# Editing a minibinder against an Ig-like domain-containing protein

Target, an Ig-like domain-containing protein: MASFNNFKNVLVLAFDWILYGAGTCRVTVTQPRFQEADSSVNNVSLPCTFSASGCSSPPPEVLWFRLLTNTHQDLCTPRCTDHQKYKVYSSEKNILLEIKDLTVEDNGVYICGIAFSDSASPLSKQTGDGTVLMVTGQLFIPS

Starting minibinder: SEEEKLRTARALFVEIKPKMNEREQEGGKEARKEVRKFVKAEARKLGPDILEMAEAFLDLLDAFFDF

Backbone model:
């Protein structure tokens, strides 16, 4: 026969887990830390994946930001402001930001954000840790 | 170098983000103002470049949480 304290501890842990899982939408967002591209490449795609636990339908909103050392830019929130420069592709939990007409001026930290706007859970919105994009002009460097 | 600056920017963003998430959970926009004040004060001690960077991160996170 299990002791009363053992039974109590099991109930508390199980109860916490059930309430957390049933009542809390939790999003985790993953982005690669670094991506390099040569400026001779016309386009680049930055991946973003998310996982969601306890979140209800519909699909989340996907946002993209660009972070520089002195400012940030709202790229897609969720509609992209410059459709000729940025395009978002999504399939299930896999997201790509395509950056067109790539140049060294596109260097920056690109932040993917996922938001389940209909959820009251404080964890239903999350950003990734960001991808550092480095576009190099390697082609004009003699070797 | 630009790469080092961007990697440092990303690392600083990763440090600020959990504090903003915590305050959003506790009281939304008003609670985030407390984190902004604290982060700016600490960044100012490290130099004007770090302060600029921190302000950009806080603005980004406010835009995201205000969405």
């Amino acid at each position: 026969m299990a002791s009363f304290n053992n039974f109590k501890n099991v109930l508390v842990l199980a109860f916490d887990w059930i309430l957390y899982g049933a009542g809390t939408c939790r999003v985790t967002v993953t982005q690669p830390r670094f991506q390099e591209a040569d400026s001779s490449v016309n386009n680049v795609s930055l991946p973003c994946t998310f996982s969601a636990s306890g979140c209800s339908s519909p699909p989340p909103e996907v946002l993209w930001f660009r972070l520089l050392t002195n400012t940030h830019q709202d790229l897609c929130t969720p509609r992209c402001t410059d459709h000729q420069k940025y395009k978002v592709y999504s399939s299930e939990k896999n997201i790509l930001l395509e950056i067109k007409d790539l140049t060294v001026e596109d260097n920056g930290v690109y932040i993917c954000g996922i938001a389940f706007s209909d959820s009251a859970s404080p964890l239903s919105k999350q950003t990734g840790d960001g991808t550092v994009l480095m576009v190099t002009g390697q082609l004009f460097i003699p070797s | 170098s630009e790469e080092e600056k961007l990697r440092t920017a990303r690392a600083l963003f990763v440090e600020i983000k959990p504090k903003m998430n915590e305050r959003e959970q506790e009281g939304g926009k008003e609670a985030r103002k407390e984190v902004r004040k604290f982060v700016k004060a600490e960044a100012r001690k490290l130099g004007p470049d770090i302060l600029e960077m921190a302000e950009a991160f806080l603005d980004l996170l406010d835009a995201f949480f205000d969405f």

Every structure and outcome here is a computed prediction, and none has been measured.

## The binder's tail and first helix

Q: Could the binder edits Asp59→Asn/Phe67→Asp cost it some of its grip on the target?

A: Yes, the predicted grip loosens. Phe67, the binder's last residue, lies against target Glu61, Leu63, Pro78 and Ala115. Aspartate gains a backbone hydrogen bond to target Lys125, but gives up that packing and sets a negative charge beside Glu61, which may repel it. Binder position 59, in helix 3, loses only a faint contact with target His72, though its share of the loss cannot be separated. The starting sequence remains the working design.

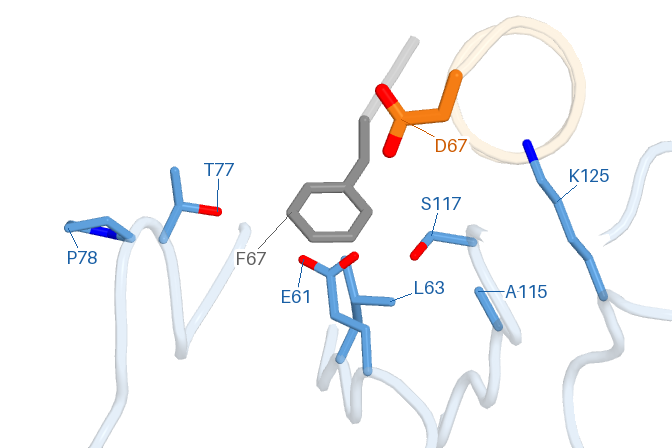
Phe67→Asp near target Glu61, Leu63 and Lys125, with the old side chain gray, the new one orange and target residues blue. Each close-up shows one of several predicted models, with close polar atoms joined by dashes; a bond that most other predictions lack is treated as absent in the text.

Q: What verdict would you give Leu6→Tyr/Lys17→Ser for binding the target?

A: Neutral; predicted binding is flat. In helix 1, tyrosine keeps leucine's contacts with target Asn107, Gly108, Val109 and Val132, and also reaches Leu68 and Thr69. The short serine loses lysine's salt bridge to target Asp129 and its hydrogen bonds to the backbone of Thr127 and Gly128. Gain and loss may cancel, and neither edit is kept.

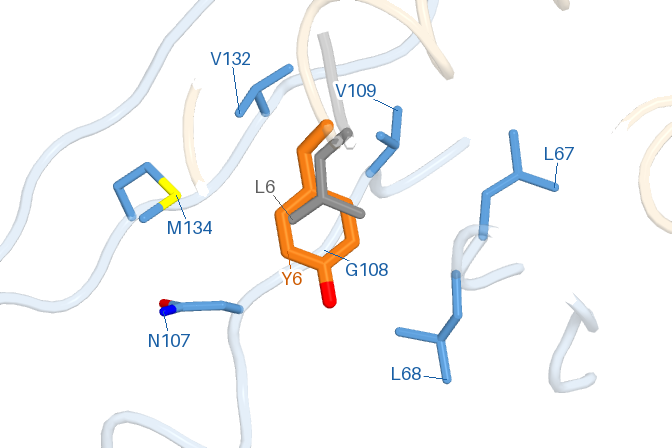
Leu6→Tyr near target Leu68, Asn107 and Val109, with the old binder laid onto the new pose.

## Helices 2 and 3 and the tail

Q: What is the net effect on binding when the working design takes Phe38→Glu/Met53→Asn?

A: A large net gain in predicted binding. Binder position 38, in helix 2, has no lasting target contact before or after. At position 53, in helix 3, both residues rest against target Thr69 and share a backbone-to-backbone hydrogen bond with it. The contacts therefore do not explain the gain or show which edit supplies it. Both enter the working design.

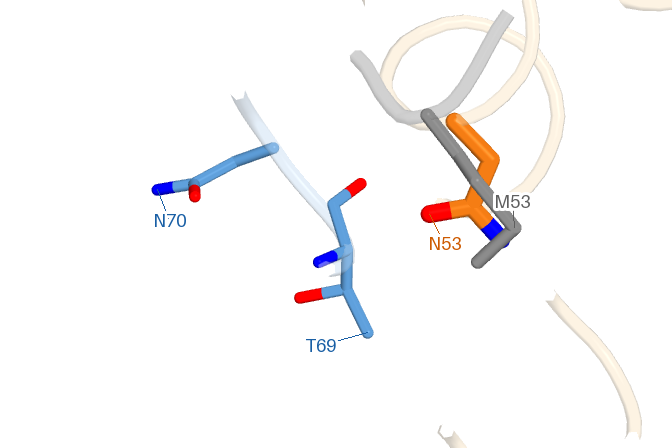
Met53→Asn beside target Thr69 and Asn70.

Q: Could Glu2→His/Phe64→Met loosen the binder's hold?

A: No, the modelled hold stays about as before. Histidine, at the start of helix 1, loses glutamate's hydrogen bond to target Asn107. In helix 3, methionine covers much the same patch as phenylalanine, including target Leu63, Phe65, Gly113 and Ile114, so a flexible hydrophobic chain seems able to stand in for the ring. The working design is unchanged.

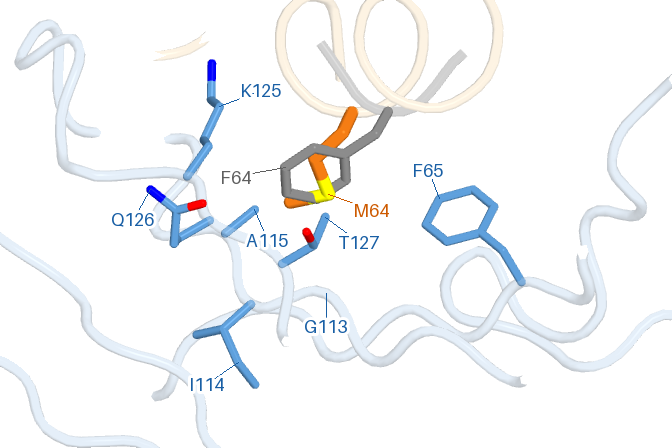
Phe64→Met among target Phe65, Gly113, Ile114 and Thr127.

Q: How would you judge Glu34→Ala/Phe67→Arg for binding?

A: Neutral; computed binding is level. Binder position 34, in helix 2, makes no regular contact either way. At the tail, arginine loses target Pro78 and Ala115 but still touches Leu63, forms a salt bridge with Glu61 and hydrogen-bonds through its backbone to Lys125. These polar contacts may repay the lost packing. Neither edit is carried forward.

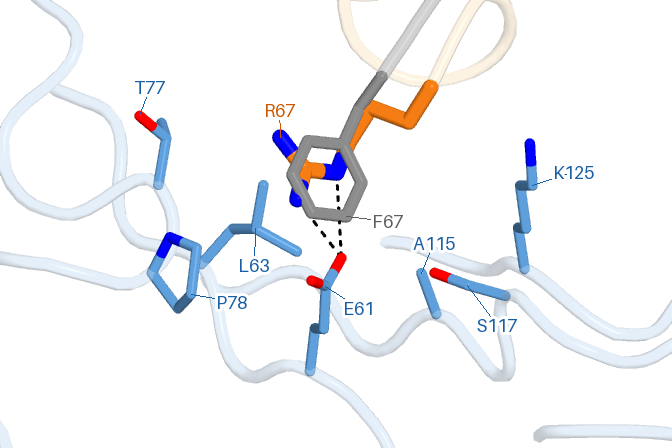
Phe67→Arg near target Glu61, Leu63 and Lys125.

Q: What is the net effect of Asp49→Glu on binding?

A: No net effect is predicted. The edit lengthens an acidic side chain in helix 3 by one carbon and preserves its charge. Neither version settles against the target, which fits the result. The working design keeps Asp49.

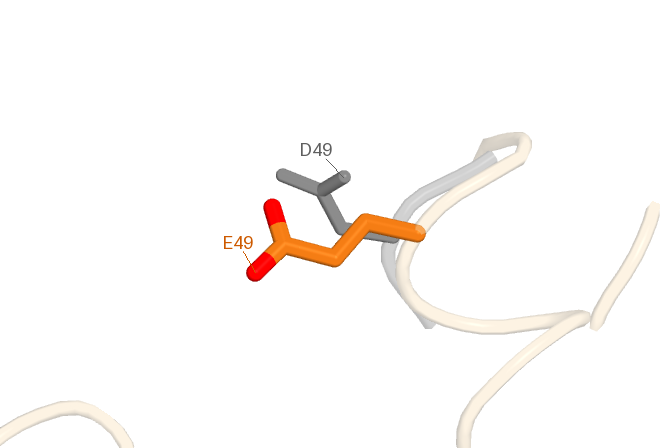
Asp49→Glu, with no target residue close enough to draw.

Q: Could Leu61→Val/Phe67→Leu cost the binder some grip?

A: Yes, the predicted grip loosens greatly. At the tail, leucine keeps target Leu63 and adds Thr77 but loses Glu61, Pro78 and Ala115. Binder Leu61 only grazes target Thr127, and valine loses even that. Valine also suits helices less well than leucine, so it might unsettle helix 3, but this variant alone cannot divide the blame. Both edits are dropped.

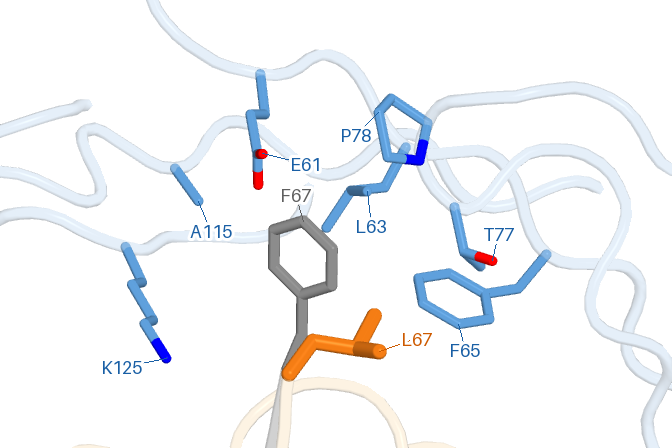
Phe67→Leu near target Leu63, Thr77 and Pro78.

## In and around the interface rim

Q: What verdict would you give Arg23→Ala?

A: Favourable; predicted binding goes up. Neither residue at this helix 1 position has a persistent target contact, so the contacts offer no explanation. Alanine favours helices and the edit removes a positive charge, either of which might help indirectly. Ala23 joins the working design.

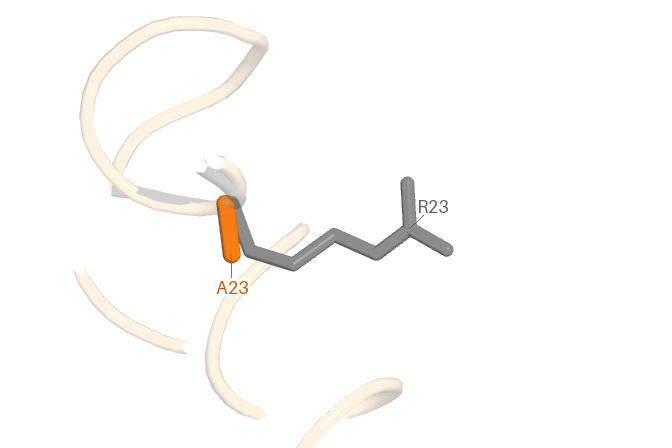
Arg23→Ala, with no target residue near enough to show.

Q: What is the net effect on binding of the reversal Asn53→Met?

A: Essentially none is predicted. In the current working design, binder Asn53 only brushes target Thr69, and methionine lies more fully against it without benefit. This hints that Glu38 mattered more in the earlier pair, although the binder has since acquired Ala23. Asn53 stays.

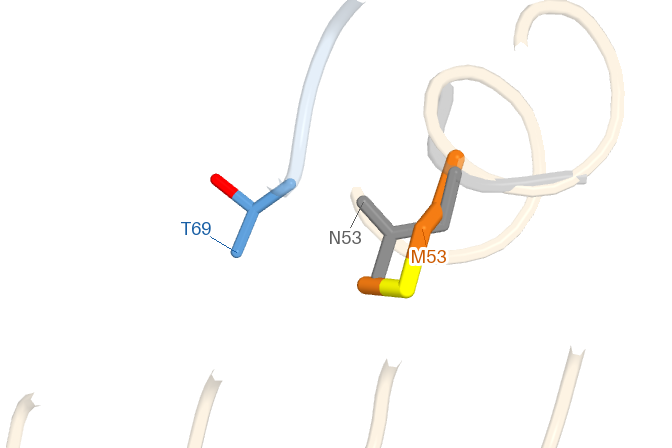
Asn53→Met beside target Thr69.

Q: Could Arg7→Val weaken the binder's grip?

A: No, the expected grip is much as before. Binder Arg7, in helix 1, leans on the ring of target Phe34, whereas the shorter valine leaves it and just reaches target Val132. The arginine's contact appears dispensable, but the edit brings no advantage and is not kept.

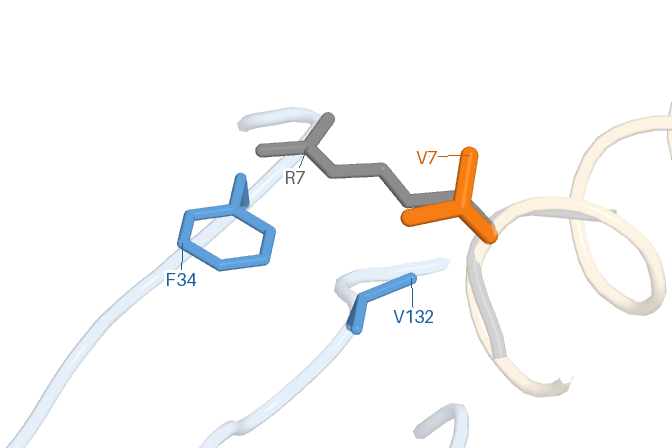
Arg7→Val near target Phe34 and Val132.

Q: How would you rate Arg7→Leu for binding the target?

A: Neutral; modelled binding is flat. Leucine, longer than valine, makes fuller contact with target Val132 while also giving up Phe34. With three side chains faring alike, binder position 7 seems permissive. The working design retains arginine.

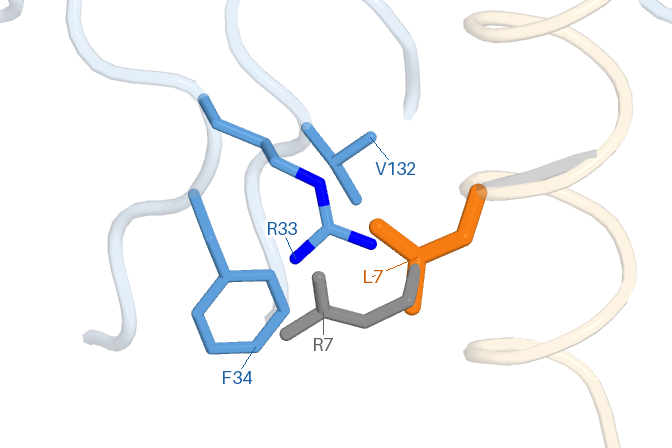
Arg7→Leu near target Arg33, Phe34 and Val132.

Q: What does Gln25→Glu/Phe67→Arg do to binding overall?

A: It has no net predicted effect. In helix 1, the similarly shaped glutamate preserves glutamine's contacts with target Pro122 and Leu123. The tail arginine again trades some packing for a salt bridge to target Glu61. Nearby, binder Leu60 loses target Leu67, and binder Phe64 loses target Leu63 and Ile114. The charge pair may offset these losses, and the variant is set aside.

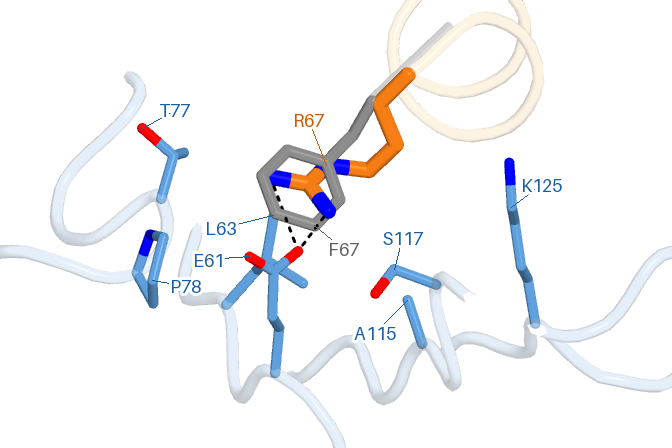
Phe67→Arg among target Glu61, Leu63, Pro78 and Ala115.

## Helices 1 and 3 along the target's strands

Q: Could Phe57→Ser cost the binder some of its hold?

A: No, the predicted hold tightens. Binder Phe57, in helix 3, sits against target Leu67, which the small polar serine hardly reaches. Binder Leu6 also loses target Val132, and binder Phe64 loses target Leu63. Lost contacts do not explain a gain, though removing a bulky ring might let the helices sit more comfortably. Ser57 enters the working design.

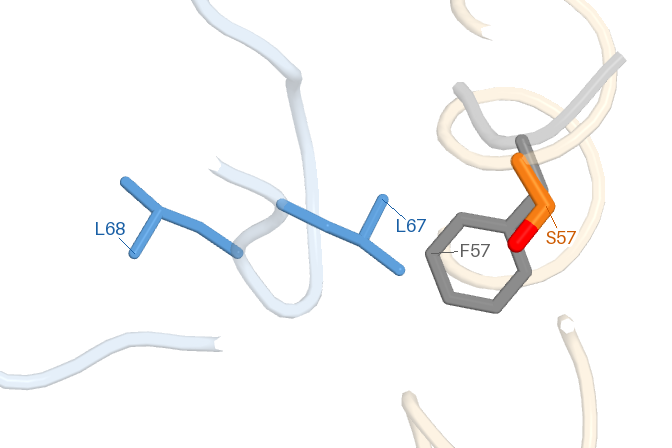
Phe57→Ser beside target Leu67 and Leu68.

Q: What verdict would you give Phe13→Ala/Ala56→Ser?

A: Neutral; computed binding holds steady. In helix 1, removing the ring gives up packing against target Leu67, Ile111 and Asp129, leaving only a glancing touch on Leu67. In helix 3, serine brings a hydroxyl and gains hydrogen bonds to the backbone of target Asn70 and Thr71. One edit may compensate for the other, or both may matter little. Neither is kept.

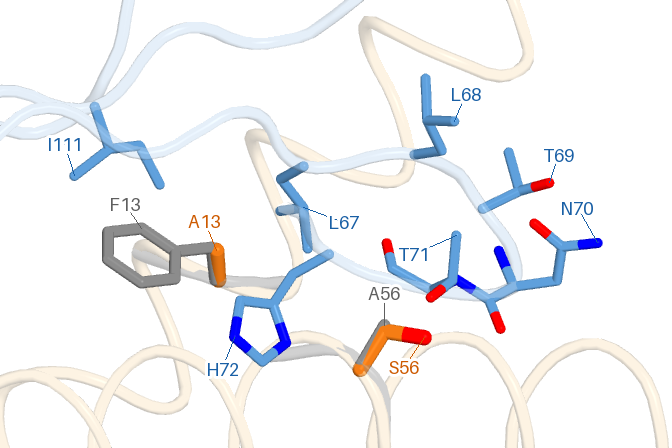
Phe13→Ala/Ala56→Ser near target Leu67, Asn70, Thr71 and Ile111.

Q: What is the net effect on binding of Lys17→His/Gln25→Asn, both in helix 1?

A: No net change is predicted. Histidine loses lysine's salt bridge to target Asp129 and its bond to Gly128, but hydrogen-bonds to Gln126 and Thr127, while binder Asn21 loses its own bond to target Gln126. The shorter asparagine at position 25 keeps target Pro122 and lets go of Leu123. One polar network seems to substitute for another, and the working design stands.

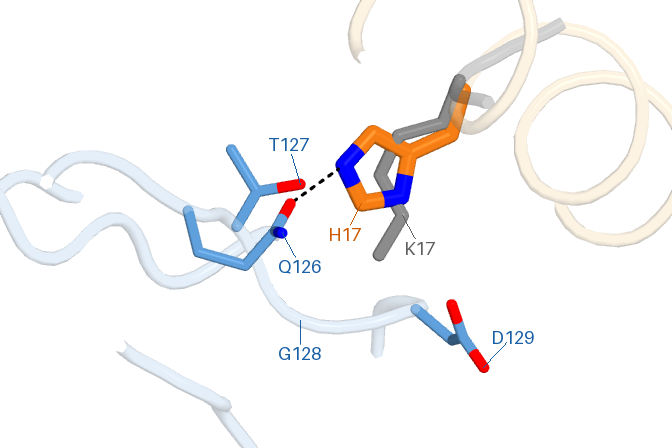
Lys17→His beside target Gln126, Thr127, Gly128 and Asp129.

Q: Could Lys5→Ala/Phe64→Tyr loosen the grip on the target?

A: No, the modelled grip stays about the same. Binder position 5, in helix 1, only skims target Thr69 either way. Tyrosine keeps most of phenylalanine's packing and adds hydrogen bonds to the backbone of target Ile114 and Gln126. A hydroxyl must shed water to enter an interface, which may cancel what those bonds earn. The edits are not adopted.

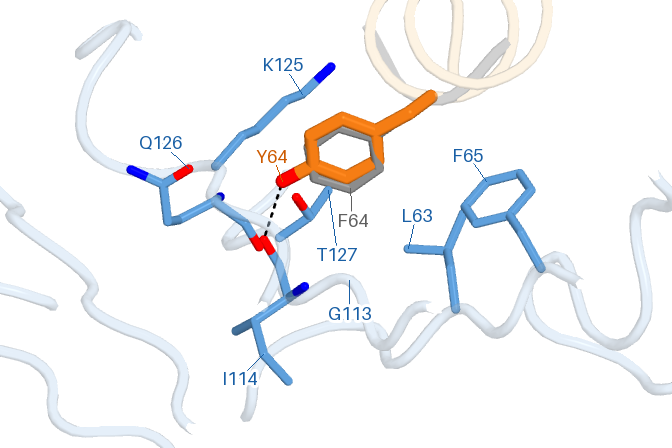
Phe64→Tyr among target Phe65, Ile114, Gln126 and Thr127.

## The patch around target Glu61 and Leu63

Q: How would you judge Asp59→Glu/Phe67→Arg for binding?

A: Neutral; predicted binding is flat. Either acid at binder position 59 makes only marginal contact with target His72. Arginine once more pairs with target Glu61 and touches Leu63, but loses Pro78, Ala115 and a backbone hydrogen bond to Lys125, whose positive charge now lies near its own. The salt bridge seems at most to balance these costs, so neither edit is kept.

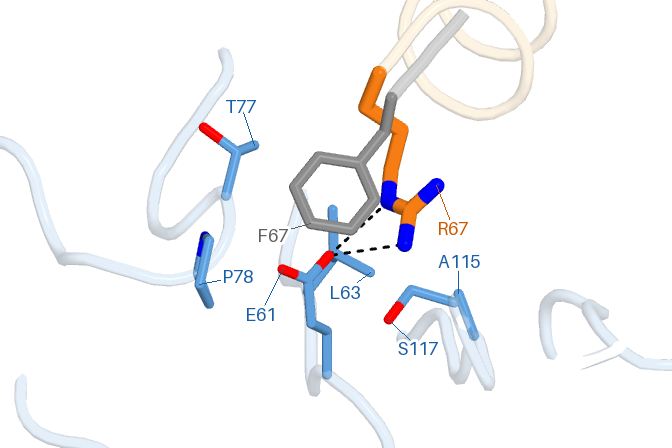
Phe67→Arg near target Glu61, Leu63 and Pro78.

Q: What is the net effect of Phe67→Leu on its own?

A: No net effect on binding is predicted. Leucine touches target Leu63 and Thr77 in place of the ring's broader patch, and binder Phe64 regains target Leu63. This tolerance suggests that the earlier large loss came from Leu61→Val or from the combination, although the working design has changed in between. Phe67 stays.

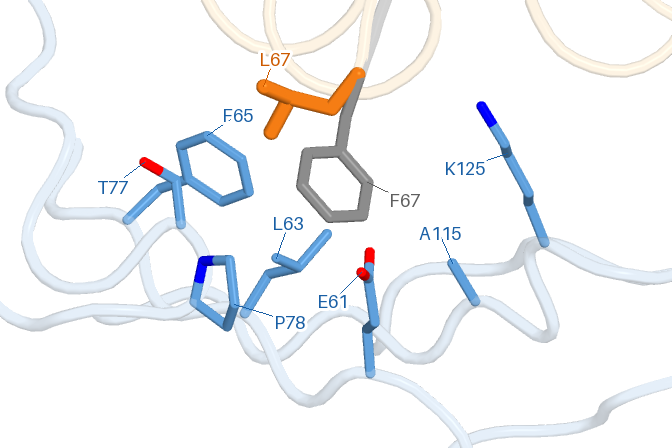
Phe67→Leu among target Glu61, Leu63, Thr77 and Ala115.

## The interface as a whole

The best design of the series carries Arg23→Ala/Phe38→Glu/Met53→Asn/Phe57→Ser. It is predicted to bind far better than the starting design, and its interface is modelled with confidence.

Its sequence: SEEEKLRTARALFVEIKPKMNEAEQEGGKEARKEVRKEVKAEARKLGPDILENAEASLDLLDAFFDF

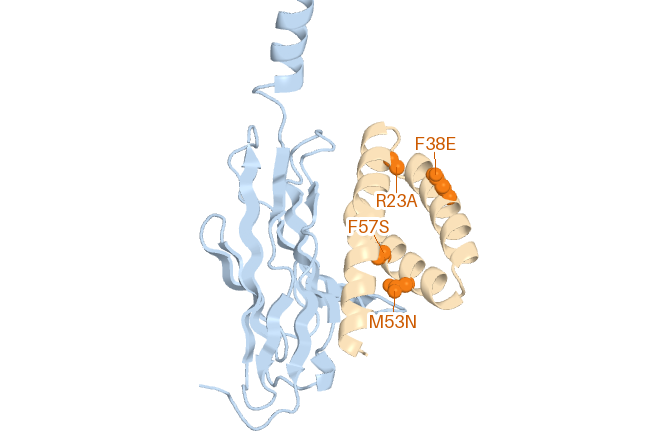
The whole final complex, with the target pale blue, the binder pale orange and side chains that differ from the start as orange spheres.

The predictions favour a binder that lays two helices against the target's strands and neighbouring loops. Helix 3 supplies hydrophobic side chains: binder Leu60 meets target Phe65, Leu67, His72 and Ile111, while binder Phe64 covers the patch around target Gly113 and Thr127. Variants with methionine or tyrosine at position 64 fare similarly, suggesting that a large, mostly nonpolar residue serves there.

Helix 1 mixes packing from Leu6 and Phe13 with hydrogen bonds from Arg10, Lys17 and Asn21 to the target stretch from Gln126 to Gly130. Binder positions 6, 13 and 17 tolerate change within paired edits. Binder Arg10, Asn21 and Leu60 are never varied, so their importance rests on modelled contacts alone.

At binder position 67, the predictions accept phenylalanine, leucine or arginine. They argue against an acid there, beside target Glu61, and against valine at binder position 61, though both cautions come from paired edits. They favour small residues at binder positions 23 and 57, along with the Glu38 and Asn53 pair. None of these side chains adds a target contact, so the predictions favour keeping the main contacts while trimming bulky side chains beside and away from them.